Q: What are the two sequences?

A: The target is a rhodanese domain-containing protein from Percomorphaceae, possibly a single domain of it: MAGADSGTVSYEELKQLLANNPNLFLVDVRNKDEWDNGHIPRAIHIQLDTVEAAFSMNPEDFRAKYGVGKPPLDSPNMVFYCRTGKRSAQGLCKVKHMGYVNVRNYPGSYTEWSEREGRGSS

The starting design is an 87-residue minibinder: SERELRKAFDDLFINIMAGVVMMGREVSIEEYRRVKREAERKHLERFIREGGRVSEEELVEIARFILKLLGMPEESEEELLRFVRMP

Predicted structure:
Amino acid sequence: MAGADSGTVSYEELKQLLANNPNLFLVDVRNKDEWDNGHIPRAIHIQLDTVEAAFSMNPEDFRAKYGVGKPPLDSPNMVFYCRTGKRSAQGLCKVKHMGYVNVRNYPGSYTEWSEREGRGSS
Amino acid sequence: SERELRKAFDDLFINIMAGVVMMGREVSIEEYRRVKREAERKHLERFIREGGRVSEEELVEIARFILKLLGMPEESEEELLRFVRMP
């Protein structure tokens, strides 16, 4: 399966990661209203315009704000999504610009997720 | 300020690279850093001199340069620019 260095995650791969990888670091970069109306399980909400600030925080502040540890630069477990994939590609490039080497995009994002899970439009 | 303009160039570059990612091109960190250095060397001085204003022709020039560095086909240009121009 296209996992390592692919840059993208399919719906099927994300389901597998959610089921089998306790270290998955899944980031929802949508705005708060979108997040409040439904999001992928285990996701952390870091709105796109705050991504640079979030990943610039020291690890203590990151954990205090988001409730989980800040991933190391070489974490293989980072996946970004949004509604349709555009904002998450931007978020991915922002953290790659900061030195994160293994970040991936879920381009189907919440539009695909909600459809596949049997939920209505959010 | 020059700091603000450098940030604006970073944002333009990131937006172009996000388009590349959306088109399915995997970009390693090493490639990212190389392309960033080359884009800065070729285009940053003019970008700052022009106060961060980018003509359509210059946007096409920068996007085309980046696609070439990544070995992407010329046909990719229209799709990339469509992404970059989206609000």

Q: Where does it sit?

A: Its first two helices and their connecting loop lie against the target helix spanning Lys86 to Met98 and nearby loops, while its tail meets target Lys86. All structures and binding effects here are predicted by a model, not measured in a laboratory.

Q: The first round is Phe13Val+Val27Trp+Tyr32Phe. Binder Phe13 grazes target His97, Val27's backbone hydrogen-bonds to target Lys96, and Tyr32 rests against both, hydrogen-bonding to the histidine. What happens?

A: The variant is inferior by the score. Trp27 lies against target Cys93 and Lys96, but both hydrogen bonds disappear, Val13 makes no stable contact and the binder shifts. The lost bonds may explain it.

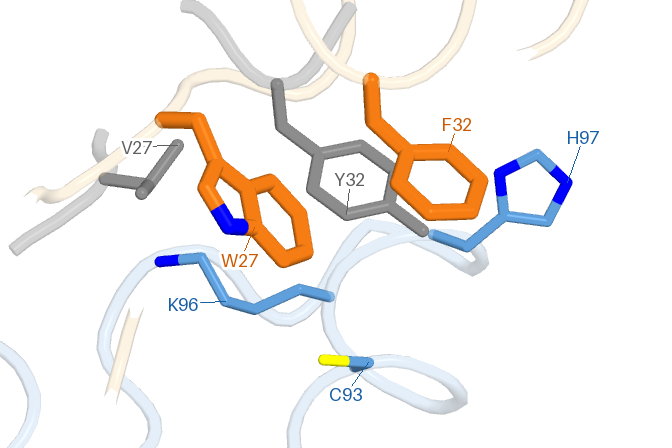
Tyr32Phe and Val27Trp near target Cys93, Lys96 and His97, with old side chains gray, new ones orange and target residues blue. In every panel, a dashed line is a polar contact in that particular model; the text follows the consensus of the predictions, so the two can differ.

Q: What about Asp10Gln+Ala18Ser+Glu26Phe? In the first helix, Asp10 brushes target His97 and Ala18 sits against target Ala89 and Gln90. Glu26, in the loop, touches target Asp5 and Ser6.

A: The predicted effect is negative. Ser18 keeps its neighbors, Gln10 remains peripheral and Phe26 meets target Ser6 and Gly7. Binder Lys7 loses its salt bridge to target Glu52, though no single cause stands out.

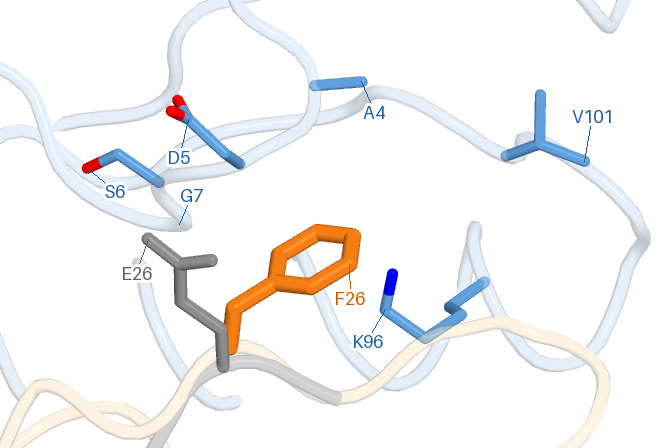
Glu26Phe beside target Asp5, Ser6 and Gly7.

Q: And Asn15Asp+Met22Leu+Met86Ala? Asn15 hydrogen-bonds to target Gln90, Met22 covers target Gly85 and Ala89, and binder Met86 meets target Lys86 through packing and a backbone hydrogen bond.

A: The score is essentially unchanged. Both hydrogen bonds survive and Leu22 covers similar ground, suggesting that the methionine's packing at binder position 86 is dispensable here.

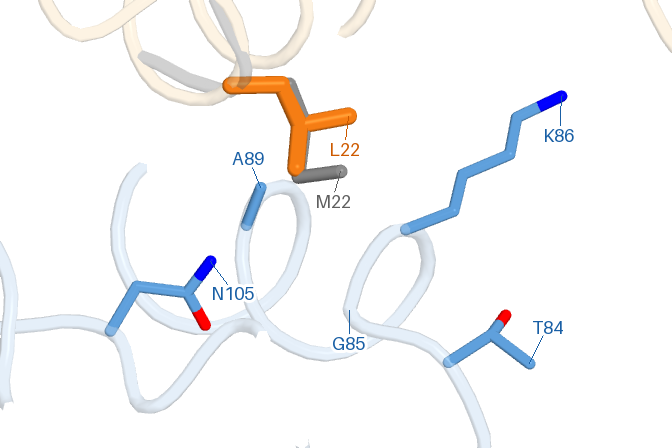
Met22Leu near target Gly85, Lys86 and Ala89.

Q: Next is Asp10Asn+Ala18Phe, again changing the residues beside target His97 and against target Ala89 and Gln90.

A: This is expected to hurt badly, and the binder has no reliable placement. A phenyl ring probably cannot fit where a methyl group faces the target helix.

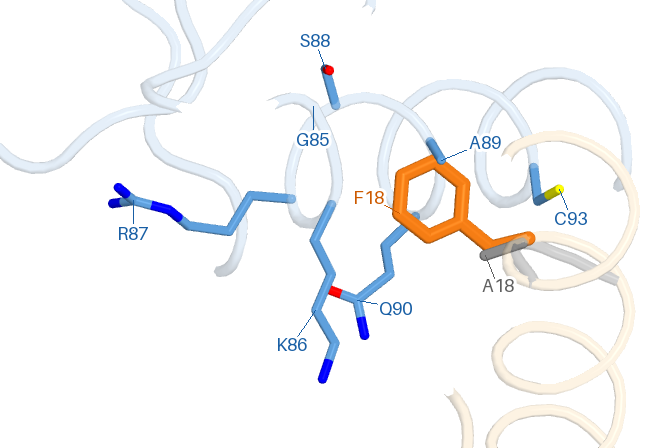
Ala18Phe, laid onto the earlier design's pose, near target Ala89 and Gln90.

Q: How does Asn15Leu+Val27Trp+Tyr32Gln fare? The old residues hydrogen-bond to target Gln90, Lys96 and His97, respectively.

A: It roughly ties with the running best. Leu15 makes only glancing contacts, but Trp27 keeps the backbone bond and adds packing, while Gln32 bonds to target Cys93's backbone. Gains and losses may cancel.

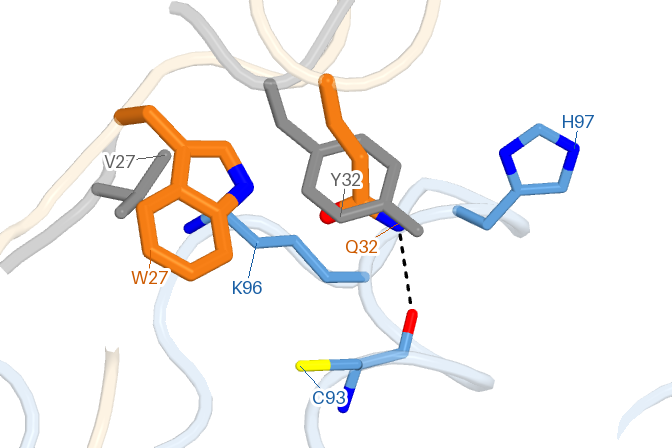
Tyr32Gln and Val27Trp beside target Cys93, Lys96 and His97.

Q: Lys7Tyr+Glu26Thr replaces the first helix's salt bridge to target Glu52 and the loop residue against target Asp5 and Ser6. The result?

A: By the score, it is inferior. Thr26 hydrogen-bonds to target Ser6's backbone, while Tyr7 finds no lasting partner. Losing the charge pair without compensation could contribute, but the edits cannot be separated.

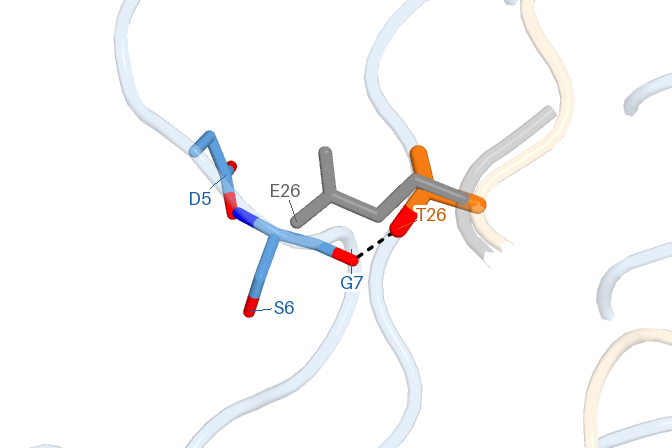
Ala's neighbor loop edit Glu26Thr near target Asp5, Ser6 and Gly7.

Q: Consider Ala18Thr+Ile29Trp+Pro87Tyr. Ala18 faces target Ala89 and Gln90, Ile29 in the second helix nestles against target Lys96, Gly99 and Val101, and terminal Pro87 skims target Lys86.

A: The predicted effect is strongly negative, with no trustworthy pose. Crowding at binder position 18, 29 or both is plausible.

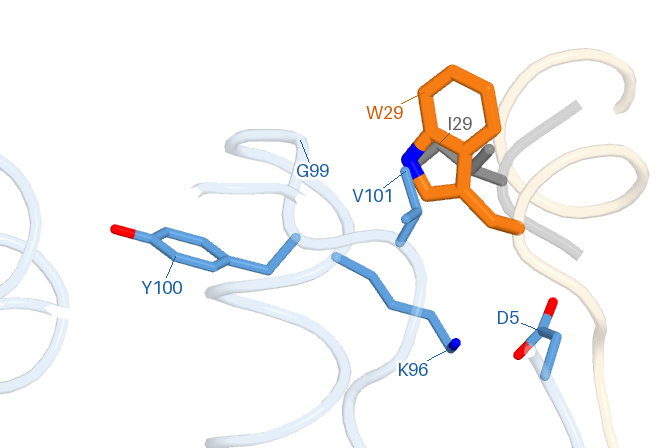
Ile29Trp near target Lys96, Gly99 and Val101.

Q: What of Lys7Val+Phe13Asn+Arg33Glu? Lys7 pairs with target Glu52, while Phe13 and the second helix's Arg33 lightly touch target His97 and Gly99, respectively.

A: It is expected to hurt. None of the replacements holds a contact, and binder Tyr32 loses its bond to target His97. The combined losses may be responsible.

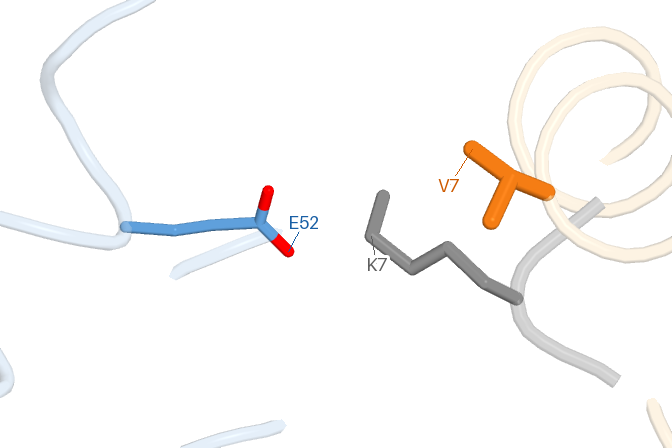
Lys7Val near target Glu52.

Q: And Ala18Trp+Tyr32Gln, changing the contacts with target Ala89 and Gln90 and with target Lys96 and His97?

A: It is far inferior by the score, and its placement is uncertain. Gln32 is tolerated in the fifth round, so the bulky Trp18 is the likelier cause.

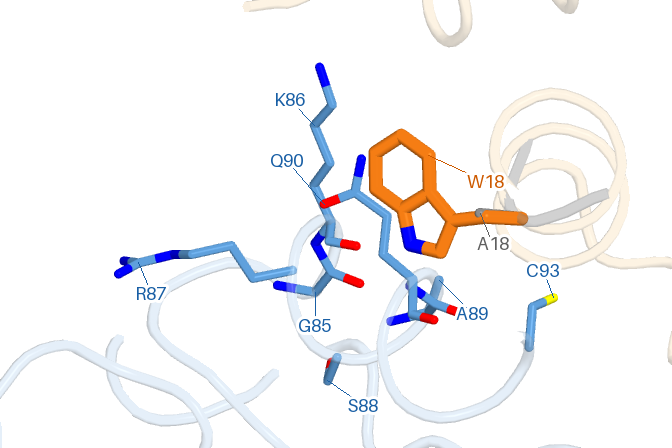
Ala18Trp, laid onto the earlier design's pose, near target Ala89 and Gln90.

Q: Now Asn15Asp+Met22Gln+Ile29Pro. Asn15 bonds to target Gln90, Met22 covers target Gly85 and Ala89, and Ile29 contacts target Lys96, Gly99 and Val101.

A: The predicted effect is positive, and this becomes the running best with all three edits. Asp15 keeps its bond, Gln22 adds one to target Asn105, and Pro29 retains isoleucine's partners. Binder Arg33 now bonds to target His97's backbone, although Tyr32's bond and Lys7's salt bridge vanish. Proline often suits a helix's start, and the new bonds may help, but no edit earns the credit alone.

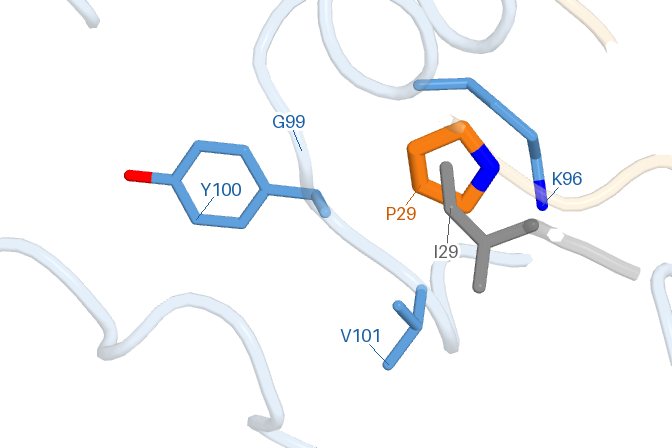
Ile29Pro against target Lys96, Gly99 and Val101.

Q: From there, what does Arg33Val+Arg85Thr do? Arg33 lies against target His97 and bonds to its backbone, while Arg85 in the fourth helix grazes target Lys86.

A: It is expected to hurt considerably. Val33 scarcely reaches the histidine and Thr85 has no stable contact. Valine cannot donate a side-chain hydrogen bond, a likely cost.

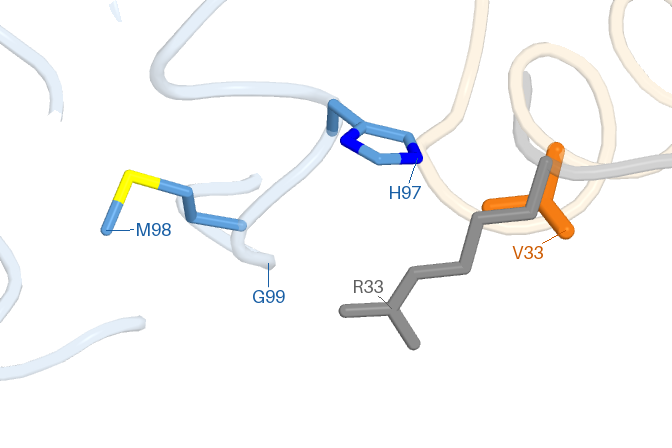
Arg33Val near target His97, Met98 and Gly99.

Q: And Arg33Glu+Lys36Ile+Arg85Thr? This changes the same two arginines plus Lys36, which brushes target His97.

A: The score marks it as far inferior. Glu33 bonds to the histidine, but not to its backbone, and Ile36 loses contact. Binder Val27 and Pro29 both release target Lys96. Glutamate apparently cannot stand in for arginine, although the shared Arg85Thr may also matter.

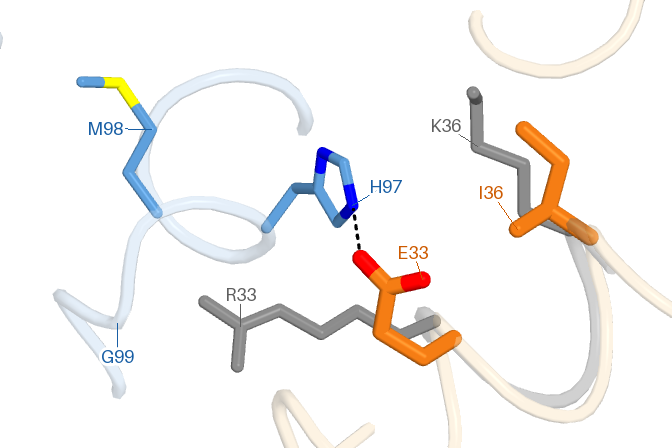
Arg33Glu and Lys36Ile near target His97, Met98 and Gly99.

Q: Next comes Val21Ile+Pro29Lys+Arg33Gln. Val21 touches target Leu92, Pro29 sits against target Lys96, Gly99 and Val101, and Arg33 holds target His97's backbone.

A: The predicted effect is large and negative. Ile21 moves to target Lys96, Lys29 only skims target His97, and Gln33 bonds to that histidine without the backbone link. Binder Val27's bond goes too. A long, charged side chain probably fits proline's niche poorly.

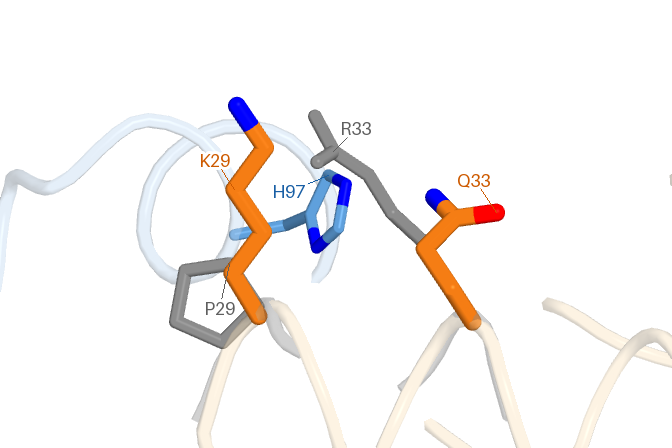
Pro29Lys and Arg33Gln near target His97, with the old binder laid onto the new pose.

Q: What about Lys7Gly+Ile14Val? Lys7 now lies near the like-charged target Lys94, and Ile14 in the same helix touches target Gln90 and Lys94.

A: This is superior by the score, and both edits join the running best. Gly7 has no stable contact, Val14 keeps only target Gln90, and binder Glu26 gains a bond to target Ser6's backbone. Relieving charge repulsion may help, since Lys7 has already lost the salt bridge it makes in the starting design.

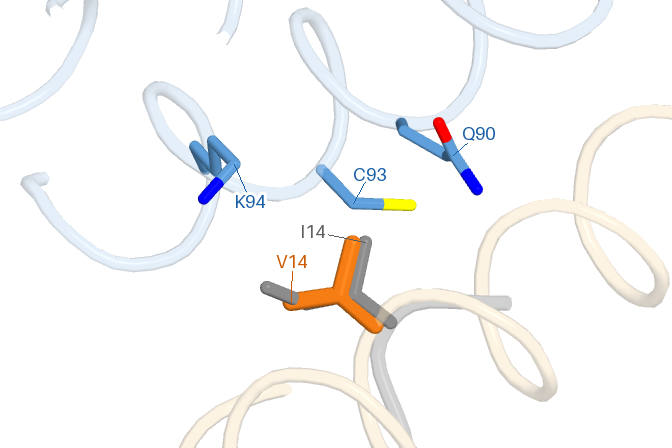
Ile14Val near target Gln90, Cys93 and Lys94.

Q: How about Asp15Leu+Pro29Met+Met86Ala? Asp15 bonds to target Gln90, Pro29 contacts target Lys96, Gly99 and Val101, and binder Met86's backbone bonds to target Lys86.

A: It is expected to hurt greatly. Ala86 keeps its bond and Leu15 lies against target Lys86 and Gln90, but Met29 moves to target His97. The binder shifts, losing the bonds from its Gln22, Glu26 and Val27. Leu15 and Ala86 each appear in earlier ties, which casts suspicion on Met29.

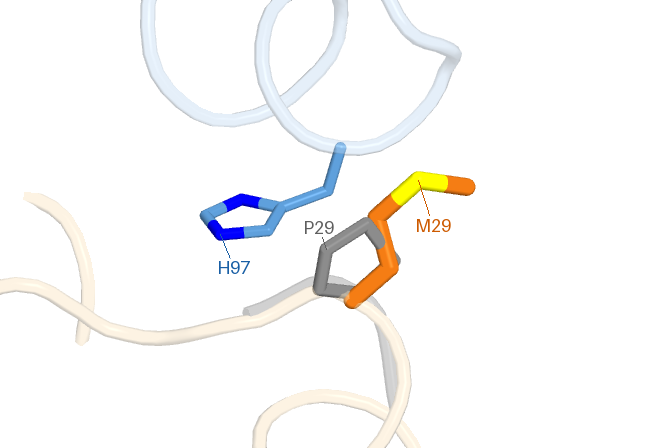
Pro29Met near target His97, with the old binder laid onto the new pose.

Q: Arg33Lys+Met86Ile changes the residues bonded to target His97's backbone and to target Lys86. What follows?

A: The effect is predicted to be negative. Ile86 keeps its backbone bond, whereas Lys33 touches the histidine without bonding. Positive charge alone seems insufficient, perhaps because arginine reaches farther and offers more hydrogen-bond donors.

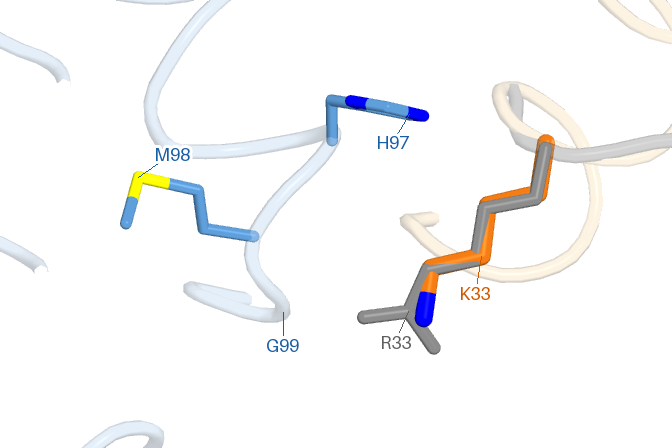
Arg33Lys near target His97, Met98 and Gly99.

Q: And Ala18Val+Arg33Ala+Pro87Val? Ala18 faces target Ala89 and Gln90, Arg33 holds target His97, and Pro87 grazes target Lys86.

A: It is markedly inferior by the score, with no dependable pose. Even valine may crowd position 18, though removing arginine could also contribute.

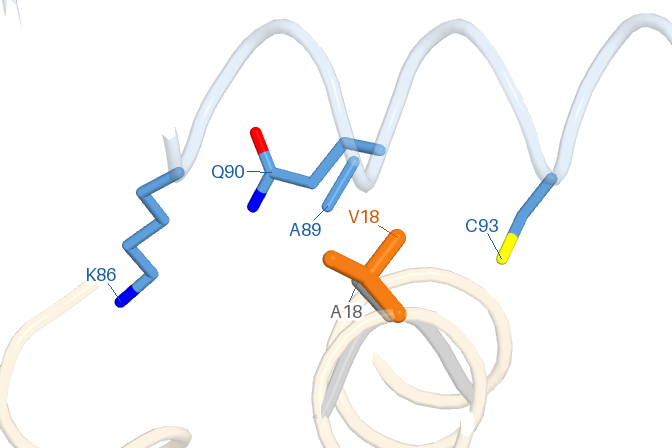
Ala18Val, laid onto the earlier design's pose, near target Ala89 and Gln90.

Q: What does Asp15Phe+Glu26Ala do? The old residues hydrogen-bond to target Gln90 and to target Ser6's backbone.

A: The predicted effect is sharply negative. Phe15 rests on target Lys86 and Gln90, Ala26 loses contact, and binder Gln22 releases target Asn105. The added packing apparently cannot repay the missing bonds.

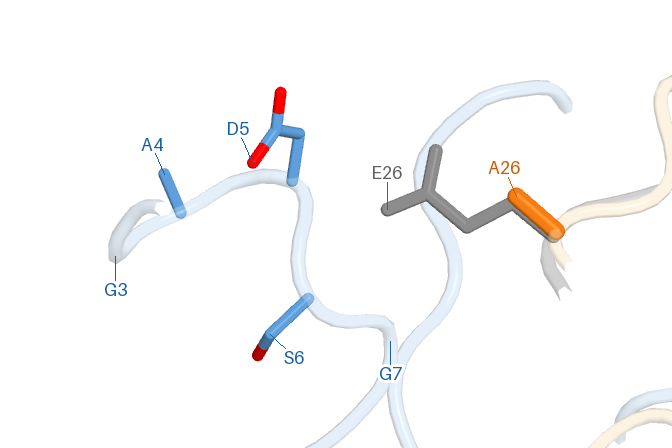
Glu26Ala near target Asp5, Ser6 and Gly7.

Q: Which design is best overall?

A: The one carrying Lys7Gly+Ile14Val+Asn15Asp+Met22Gln+Ile29Pro. It is far superior to the start by the score, and its interface is predicted with confidence.

Its sequence is: SERELRGAFDDLFVDIMAGVVQMGREVSPEEYRRVKREAERKHLERFIREGGRVSEEELVEIARFILKLLGMPEESEEELLRFVRMP

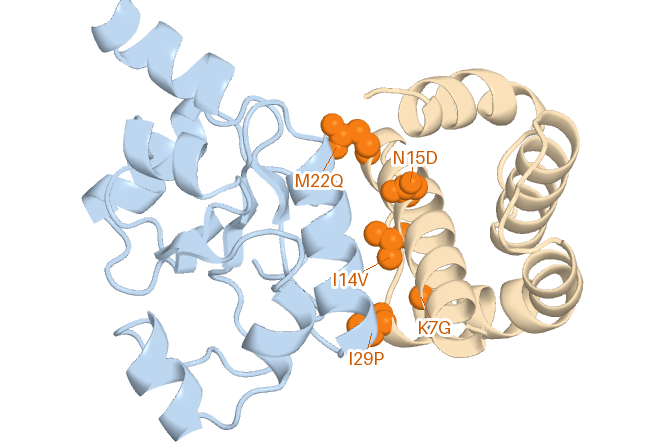
The final complex, with the target pale blue, the binder pale orange and side chains that differ from the start as orange spheres.

Q: What does this target want from a binder?

A: The predictions favor close, compact contacts ringed by hydrogen bonds, though edits come in groups and individual roles are inferred. On the binder, they favor alanine at 18 against target Ala89 and Gln90, valines at 14 and 21 against target Gln90 and Leu92, and proline at 29 against target Lys96, Gly99 and Val101.

The favored polar partners are binder Asp15 for target Gln90, Gln22 for target Asn105, Glu26 for target Ser6's backbone and Arg33 for target His97's backbone. Binder Tyr32 covers target Cys93, Lys96 and His97. Binder positions 27 and 86 bond to target Lys96 and Lys86 through their backbones, and seem more tolerant of side-chain changes.

The predictions argue against bulky or branched residues at binder position 18, long or large ones at 29, replacing Arg33 and, more tentatively, placing a positive charge beside target Lys94.